Engineer: What surface does this nanobody cover on its target, a GCN5-related N-acetyltransferase domain protein from Planctomycetia?

The target sequence is: MQPSITIRMSTAEDAKAVATVFRVAFAPLRAIYRPSEHTAARQPLGQQEGTRLVAELDQQVVATVQFDSHEDYLHVIGLAVHPQHQQKGIARRLLDWIDSQALSAGRTAIVLRTIEQTGNVPVFERLGFRSIDEGVSDRFESGIYPELYEVKMRRTISSPIGKVPRELP

The starting nanobody is: QVQLQESGGGLVQPGGSLRLSCAASGSIESIYKMGWYRQAPGKQRELVAAITFEGDTKYADSVKGRFTISRDNAKNTVYLQMNSLKPEDTAVYYCTAYDEVYMRFYWGQGTQVTVSS

In silico complex, binder last:
Amino acid sequence: MQPSITIRMSTAEDAKAVATVFRVAFAPLRAIYRPSEHTAARQPLGQQEGTRLVAELDQQVVATVQFDSHEDYLHVIGLAVHPQHQQKGIARRLLDWIDSQALSAGRTAIVLRTIEQTGNVPVFERLGFRSIDEGVSDRFESGIYPELYEVKMRRTISSPIGKVPRELP
Amino acid sequence: QVQLQESGGGLVQPGGSLRLSCAASGSIESIYKMGWYRQAPGKQRELVAAITFEGDTKYADSVKGRFTISRDNAKNTVYLQMNSLKPEDTAVYYCTAYDEVYMRFYWGQGTQVTVSS
Repeated sequence: MQPSITIRMSTAEDAKAVATVFRVAFAPLRAIYRPSEHTAARQPLGQQEGTRLVAELDQQVVATVQFDSHEDYLHVIGLAVHPQHQQKGIARRLLDWIDSQALSAGRTAIVLRTIEQTGNVPVFERLGFRSIDEGVSDRFESGIYPELYEVKMRRTISSPIGKVPRELP
Repeated sequence: QVQLQESGGGLVQPGGSLRLSCAASGSIESIYKMGWYRQAPGKQRELVAAITFEGDTKYADSVKGRFTISRDNAKNTVYLQMNSLKPEDTAVYYCTAYDEVYMRFYWGQGTQVTVSS
């Protein structure tokens, strides 16, 4: 979309910028959800970190996303766009880059999870995702809702016949 | 990877005080929440205290008024001041850190606190 937007793999030098983008993007959502202390008790074993992308605008990191590989899909994690750079198609560009990786790896979909109460389900629907599962969150808790619902969403990759953009919002 | 190193545990008499420290190192730029859990023999691990990057705190009911959590963001270090210690506080105390970017908890190796009865 914008000719100055560059998508690339993150490097160690990006760590501060990535943390900043994440913090400012999620700051408005802290009242809705935050990590629960009960998740800490589950003792996740040493997990490999997935691949992280950054989007640069005018040599500044303005968005980030992580993905990792599963058997039939790529799992998209932690998609964040700096609030001052939203509505510029950056999330779509990042997801399209991940689409190409999924296709190259023989995967048929990309999958993500979001919190229903944030209002982000319609946003991802406009990006071509559909809800495939919903459940009460045990990873997050809210200061204003008694329960949070995590929605698992899937975008099927249509590229075996030809890649057709599905989102013209 | 994040490494957590606890220190400050030991043996103390009832009514005494200890101060635990936990320093985070490695890929620490997105550590949002740090805290302390404890586990007594034969019991499940339980939250003691947690503190967010902004300084918001949470305490277990059993330690409110006696324990204080604090955090030095510049040093990526969390502290637990434990006052008025009781034999029931005897446990291994584990430091935790939550990375908000990777949505992952990290754990220290634990430090023993023993309050002699």

Analyst: It covers helices, loops and neighbouring strands, where hydrophobic side chains lie among charges of both signs. All structures and outcomes here are predictions, with no binding measurements behind them. Numbering runs sequentially along each chain, not by an antibody scheme. Every change is made in the binder, on the best design so far, called the parent sequence.

Engineer: In CDR3, Tyr98 rests against target Pro35. How does tyrosine 98 to phenylalanine compare with the parent sequence?

Analyst: It probably underperforms. No reliable binding arrangement emerges, so the hydroxyl seems to matter, though the contacts don't show why.

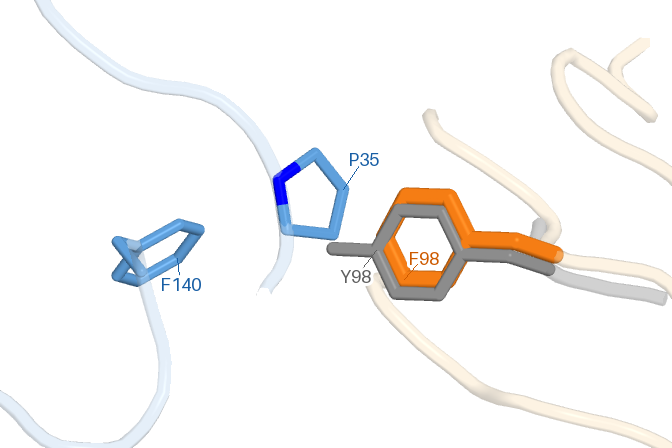
Tyrosine 98 to phenylalanine, with the old side chain gray, the new one orange, and target Pro35 and Phe140 blue. The close-ups each come from a single predicted structure, whose polar contacts are dashed; a bond that most other predictions lack is treated as absent in the text.

Engineer: Also in CDR3, Tyr102 touches target Glu49, and Phe105 touches target Thr39 and Ala40. Do tyrosine 102 to tryptophan and phenylalanine 105 to histidine make a stronger partner?

Analyst: Yes, a stronger one is predicted, and both carry forward. Trp102 lies against target Arg52 and Gln66, His105 keeps target Ala40, and binder Tyr37 gains a hydrogen bond to target Glu37. The larger ring may cover the strands better, but neither change can be credited alone.

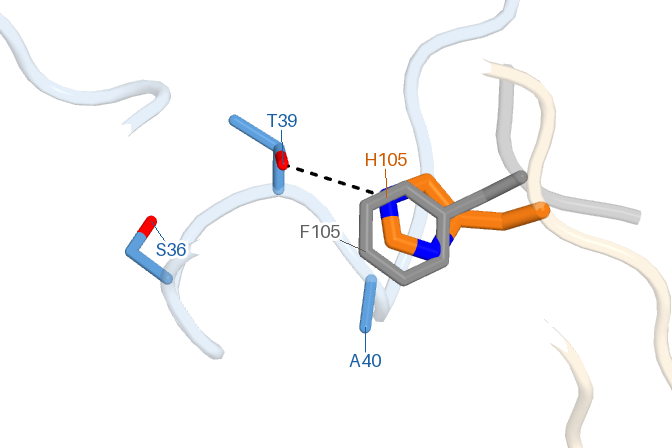
Phenylalanine 105 to histidine, beside target Ser36, Thr39 and Ala40.

Engineer: Phe53 in CDR2 leans on target Arg23. Is phenylalanine 53 to tyrosine predicted to bind more strongly?

Analyst: No, it appears comparable, so Phe53 stays. Tyrosine meets the same arginine, suggesting its hydroxyl adds little.

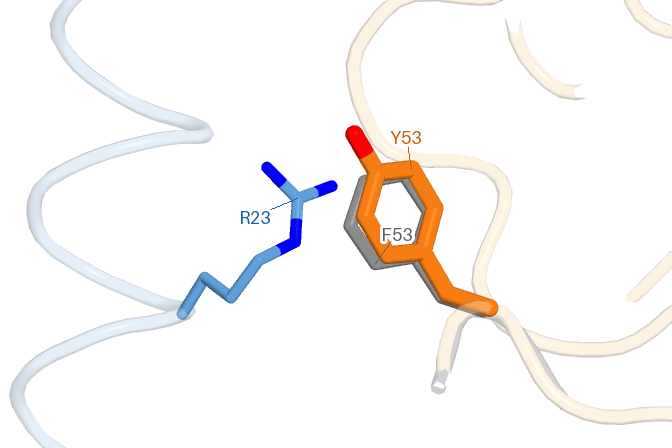
Phenylalanine 53 to tyrosine, beside target Arg23.

Engineer: Ile31 in CDR1 has no steady contact, and Met103 in CDR3 grazes target Ile77 and Arg139. How does isoleucine 31 to arginine with methionine 103 to threonine fare?

Analyst: It probably falls far below the parent sequence, and cannot be placed with confidence. These hydrophobic residues might support the loops' shapes, but their sparse contacts don't explain the loss.

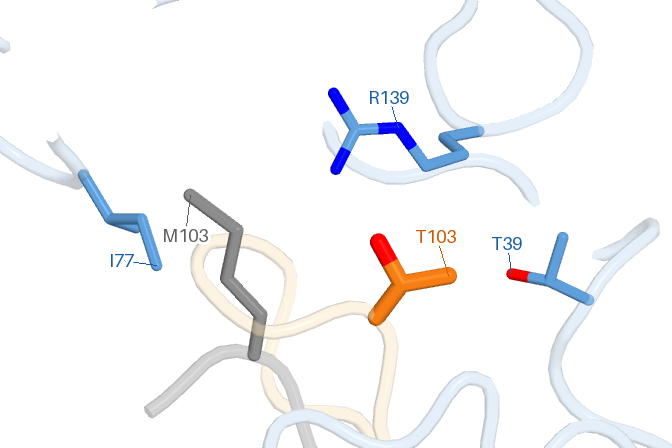
Methionine 103 to threonine, overlaid on the parent's pose near target Thr39, Ile77 and Arg139.

Engineer: Lys33 in CDR1 hydrogen-bonds to the backbone of target Pro35 and forms a salt bridge with target Glu37, while binder His105 touches target Ala40. Do lysine 33 to proline and histidine 105 to phenylalanine give a stronger partner?

Analyst: No, a far weaker one is predicted, with no dependable pose. Proline can make neither of lysine's bonds and restricts the backbone, which could hurt, though this trial doesn't separate the changes.

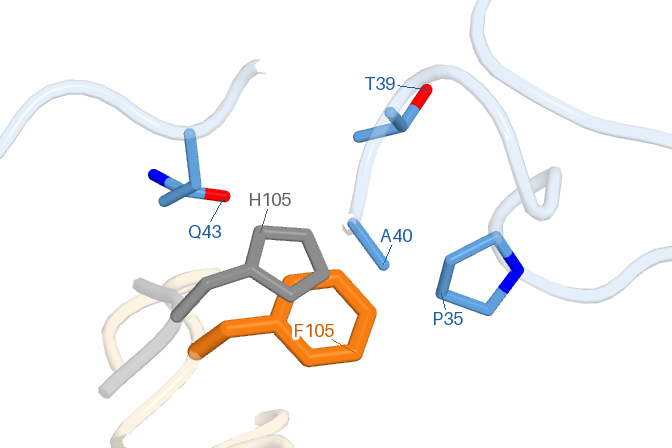
Histidine 105 to phenylalanine, near target Thr39, Ala40 and Gln43.

Engineer: Binder Lys33 and Tyr98 both meet target Pro35. Is lysine 33 to histidine with tyrosine 98 to tryptophan predicted to bind more strongly?

Analyst: No, it appears to bind far more weakly. Both new rings touch that proline, but the lysine's bonds disappear, as do binder Tyr37's hydrogen bonds to target Glu37. Ring packing seems a poor substitute for this polar network.

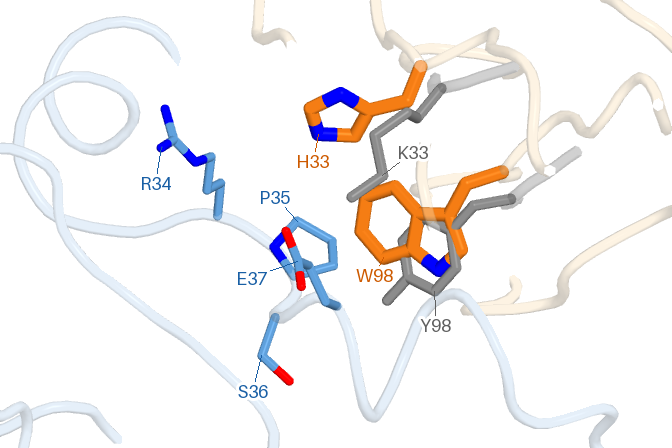
Lysine 33 to histidine and tyrosine 98 to tryptophan, along target Arg34 to Glu37.

Engineer: How does tyrosine 98 to threonine do, at that same contact with target Pro35?

Analyst: It probably underperforms by a wide margin, and no convincing pose forms. Since phenylalanine also falls short, the position may need both the ring and its hydroxyl.

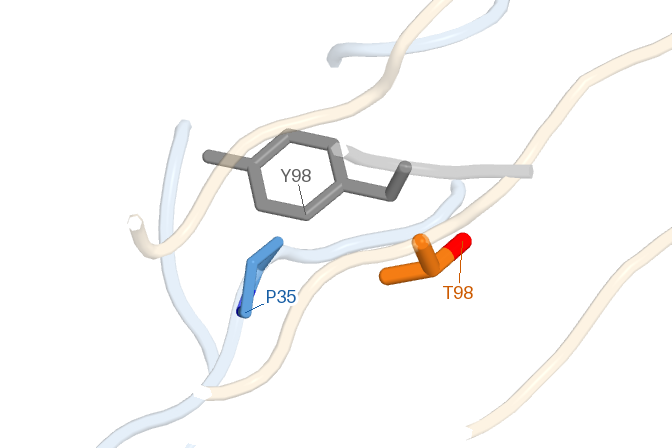
Tyrosine 98 to threonine, beside target Pro35.

Engineer: In CDR2, Phe53 touches target Arg23, and Glu54 pairs with target Arg30. Do phenylalanine 53 to serine and glutamate 54 to tyrosine make a stronger partner?

Analyst: No, a much weaker one is expected. Neither new residue holds a contact, and binder Trp107 loses its hydrogen bond to the backbone of target Ala40. Removing the ring from against the arginine may contribute, but that change isn't isolated.

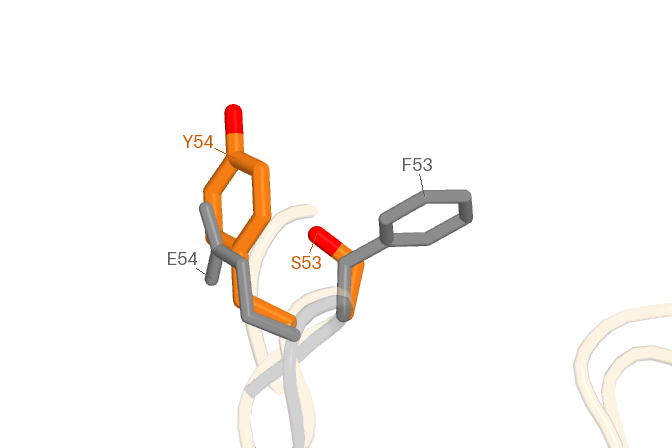
Phenylalanine 53 to serine and glutamate 54 to tyrosine, with the old binder overlaid on the new pose and no target residue close enough to draw.

Engineer: Val101 in CDR3 sits against target Val18 and Phe22, and its backbone bonds to target Arg52. Is valine 101 to threonine predicted to bind more strongly?

Analyst: Yes, it appears to, and it joins the parent sequence. Thr101 keeps target Phe22, hydrogen-bonds to target Arg52, and bonds through its backbone to target Gln66. Binder Trp102 also gains target Gly50 and Ile77. Threonine likely suits this partly polar spot by adding a hydroxyl within valine's shape.

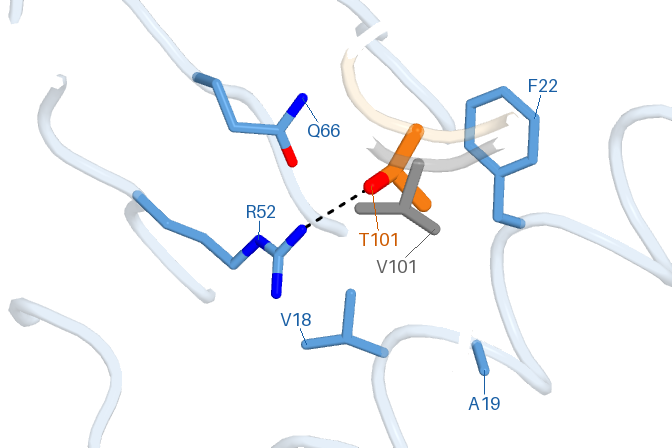
Valine 101 to threonine, among target Val18, Phe22, Arg52 and Gln66.

Engineer: Binder Phe53 now only brushes target Arg23. Glu100 in CDR3 touches target Phe22 and bridges target Arg23 and Arg30. How does phenylalanine 53 to alanine with glutamate 100 to aspartate compare?

Analyst: It probably does far worse, with no trustworthy placement. Aspartate may be too short to reach both arginines, although the missing ring could also matter.

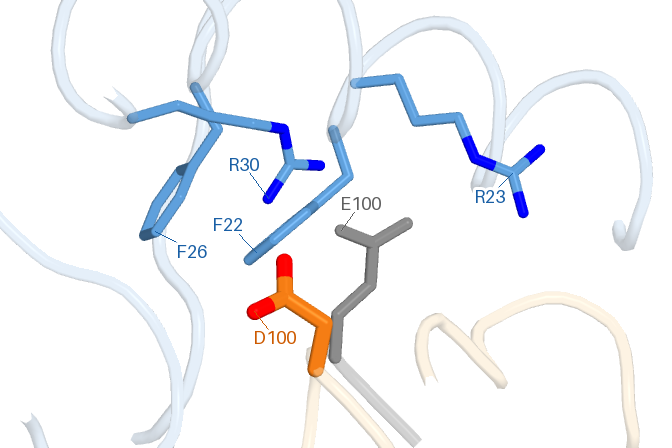
Glutamate 100 to aspartate, overlaid on the parent's pose near target Phe22, Arg23 and Arg30.

Engineer: Binder Trp102 covers target Gly50, Gln66 and Ile77. Does tryptophan 102 to arginine give a stronger partner?

Analyst: No, the prediction is a weaker one. Arg102 forms a salt bridge with target Glu49, but binder Thr101 loses its bond to target Gln66, and binder Arg104 its bridge to target Asp68. A broad ring seems to seat CDR3 better than the new charge pair does.

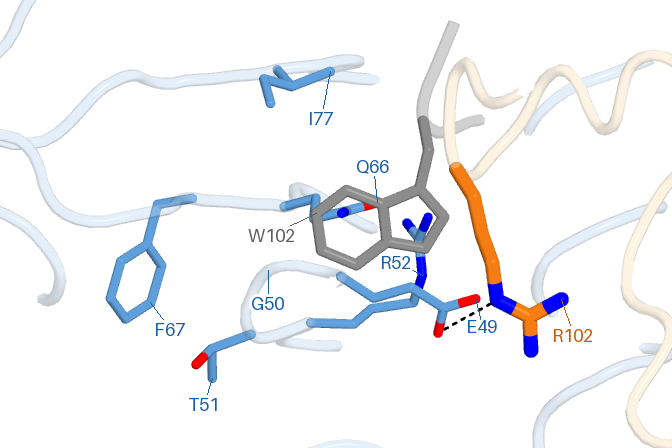
Tryptophan 102 to arginine, near target Glu49, Gly50, Gln66 and Ile77.

Engineer: Tyr32 in CDR1 nestles against target Arg30 and Pro35. Is tyrosine 32 to arginine predicted to bind more strongly?

Analyst: No, it appears far weaker. Arg32 puts a positive charge near target Arg30, and binder Lys33 loses its hold on target Pro35. Repulsion and lost ring packing plausibly both contribute.

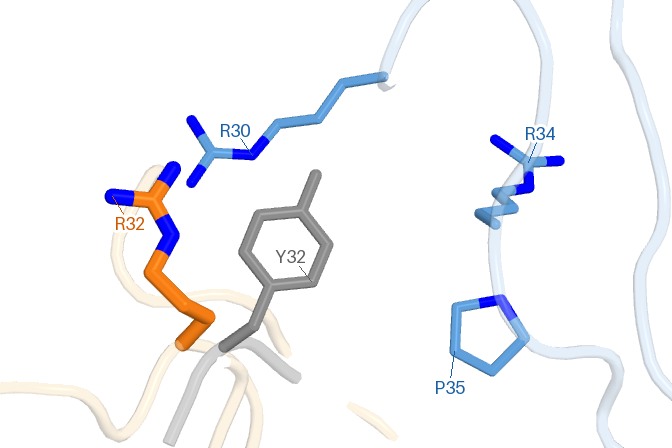
Tyrosine 32 to arginine, beside target Arg30, Arg34 and Pro35.

Engineer: And how does tyrosine 32 to aspartate fare, replacing the same ring?

Analyst: It probably underperforms badly. Asp32 forms a salt bridge with target Arg34, yet binder Lys33 loses its packing against target Pro35 and Glu37. With either charge losing, the position likely depends on tyrosine's shape.

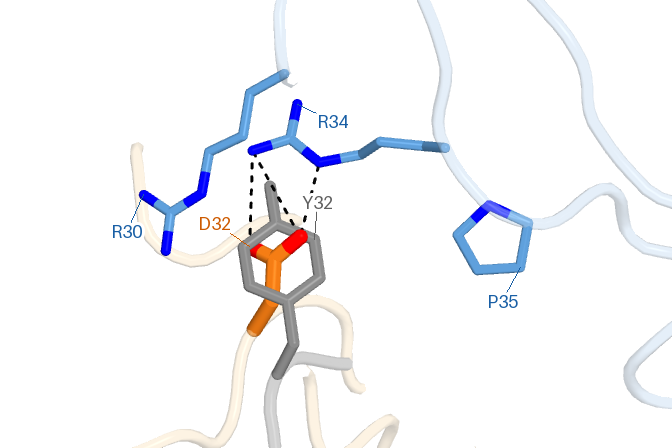
Tyrosine 32 to aspartate, beside target Arg30, Arg34 and Pro35.

Engineer: Lys58 in CDR2 touches target Glu37 and pairs with target Glu141, while binder Tyr98 meets target Pro35. Do lysine 58 to tyrosine and tyrosine 98 to tryptophan make a stronger partner?

Analyst: No, a far weaker one is predicted. Tyr58 only skims target Glu37. Trp98 keeps target Pro35, but binder Tyr32 and Lys33 no longer pack there. Crowding, the lost charge, or both may be responsible.

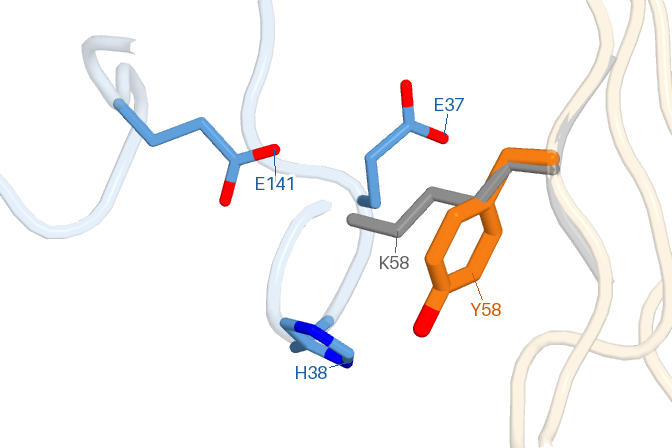
Lysine 58 to tyrosine, near target Glu37, His38 and Glu141.

Engineer: Binder Glu54 has its salt bridge with target Arg30. Is glutamate 54 to glutamine predicted to bind more strongly?

Analyst: Yes, it appears stronger, and the change is kept. Gln54 has no steady contact, while the binder's framework Arg45 gains target Ala41, Leu45 and the backbone of Gln43. Releasing the bridge may let the binder settle differently, but the local contacts don't explain the gain.

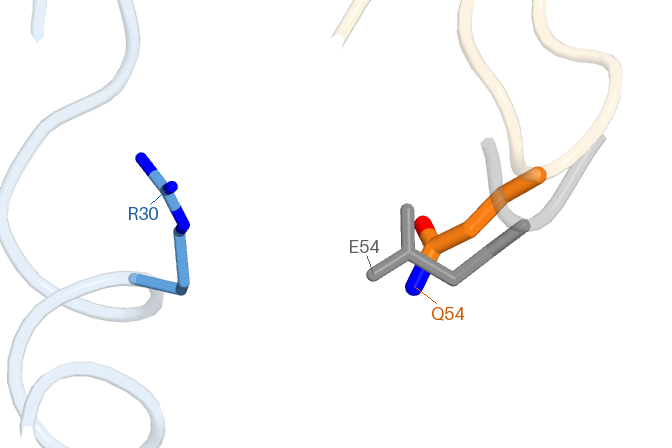
Glutamate 54 to glutamine, near target Arg30.

Engineer: Ser30 in CDR1 lightly touches target Ala19, Arg23 and Arg52. How does serine 30 to asparagine compare?

Analyst: It probably falls far short of the parent sequence, and its placement is uncertain. There may be room here for only a small side chain.

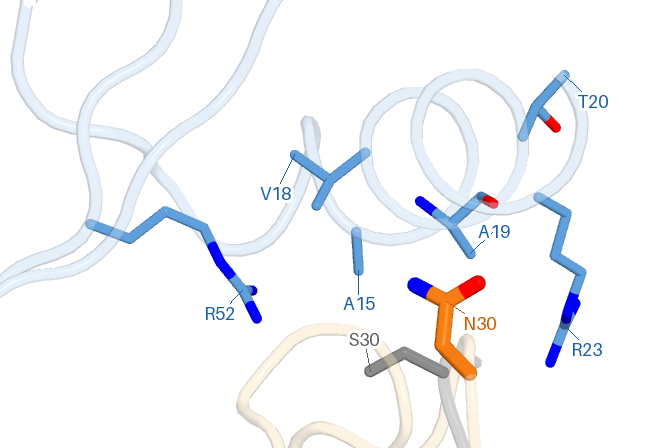
Serine 30 to asparagine, overlaid on the parent's pose near target Ala19, Arg23 and Arg52.

Engineer: Asp56 in CDR2 has no lasting target contact. Does aspartate 56 to asparagine give a stronger partner?

Analyst: No, a much weaker one is expected. Asn56 has none either, so the contacts leave this unexplained.

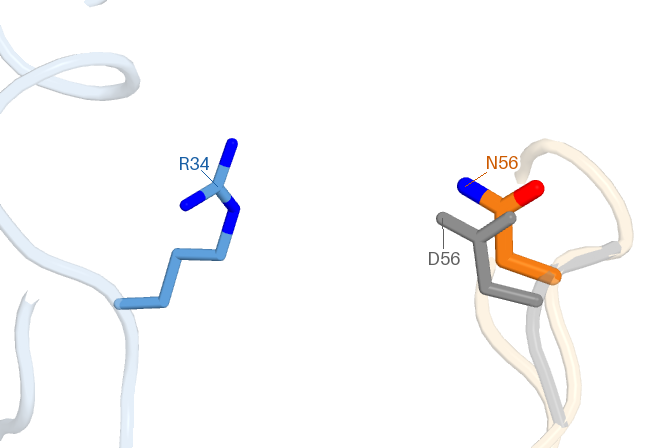
Aspartate 56 to asparagine, near target Arg34.

Engineer: Which design comes out best overall?

Analyst: The one combining glutamate 54 to glutamine, valine 101 to threonine, tyrosine 102 to tryptophan and phenylalanine 105 to histidine. It is predicted to be far better than the start, with moderate confidence in its interface.

Its sequence is: QVQLQESGGGLVQPGGSLRLSCAASGSIESIYKMGWYRQAPGKQRELVAAITFQGDTKYADSVKGRFTISRDNAKNTVYLQMNSLKPEDTAVYYCTAYDETWMRHYWGQGTQVTVSS

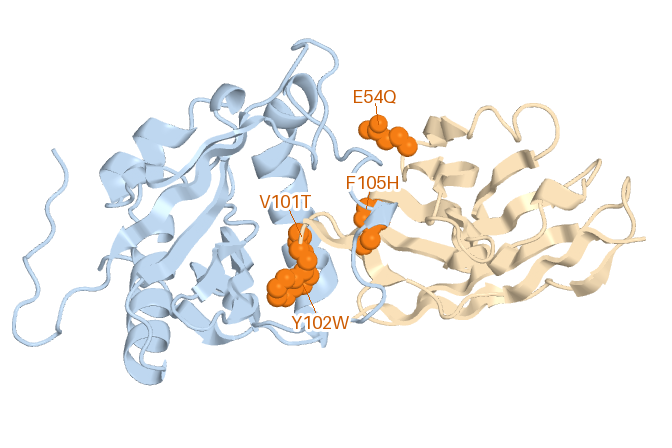
The final complex, with the target pale blue, the binder pale orange, and side chains that differ from the start as orange spheres.

Engineer: So what does this target want from a binder?

Analyst: Around target Pro35 and Glu37, the predictions favor tyrosines at binder positions 32 and 98 against the proline, with binder Lys33 and Tyr37 supplying polar bonds. At target Arg23 and Arg30, they favor keeping the long acidic side chain of binder Glu100, though it is changed only in a pair.

Toward the target's strands, they favor a small branched residue with a hydroxyl at binder position 101 and a broad aromatic at 102. Binder His105, Arg45 and Trp107 cover the stretch from target Ala40 to Leu45. In CDR2, phenylalanine and tyrosine serve about equally at 53, and neutral glutamine beats glutamate at 54.

They argue against charge at binder position 32, replacing Tyr98 or Lys33, and asparagine at 30 or 56, however lightly those two seem engaged. They also caution against trading a well-seated ring for a salt bridge, which loses at both 32 and 102.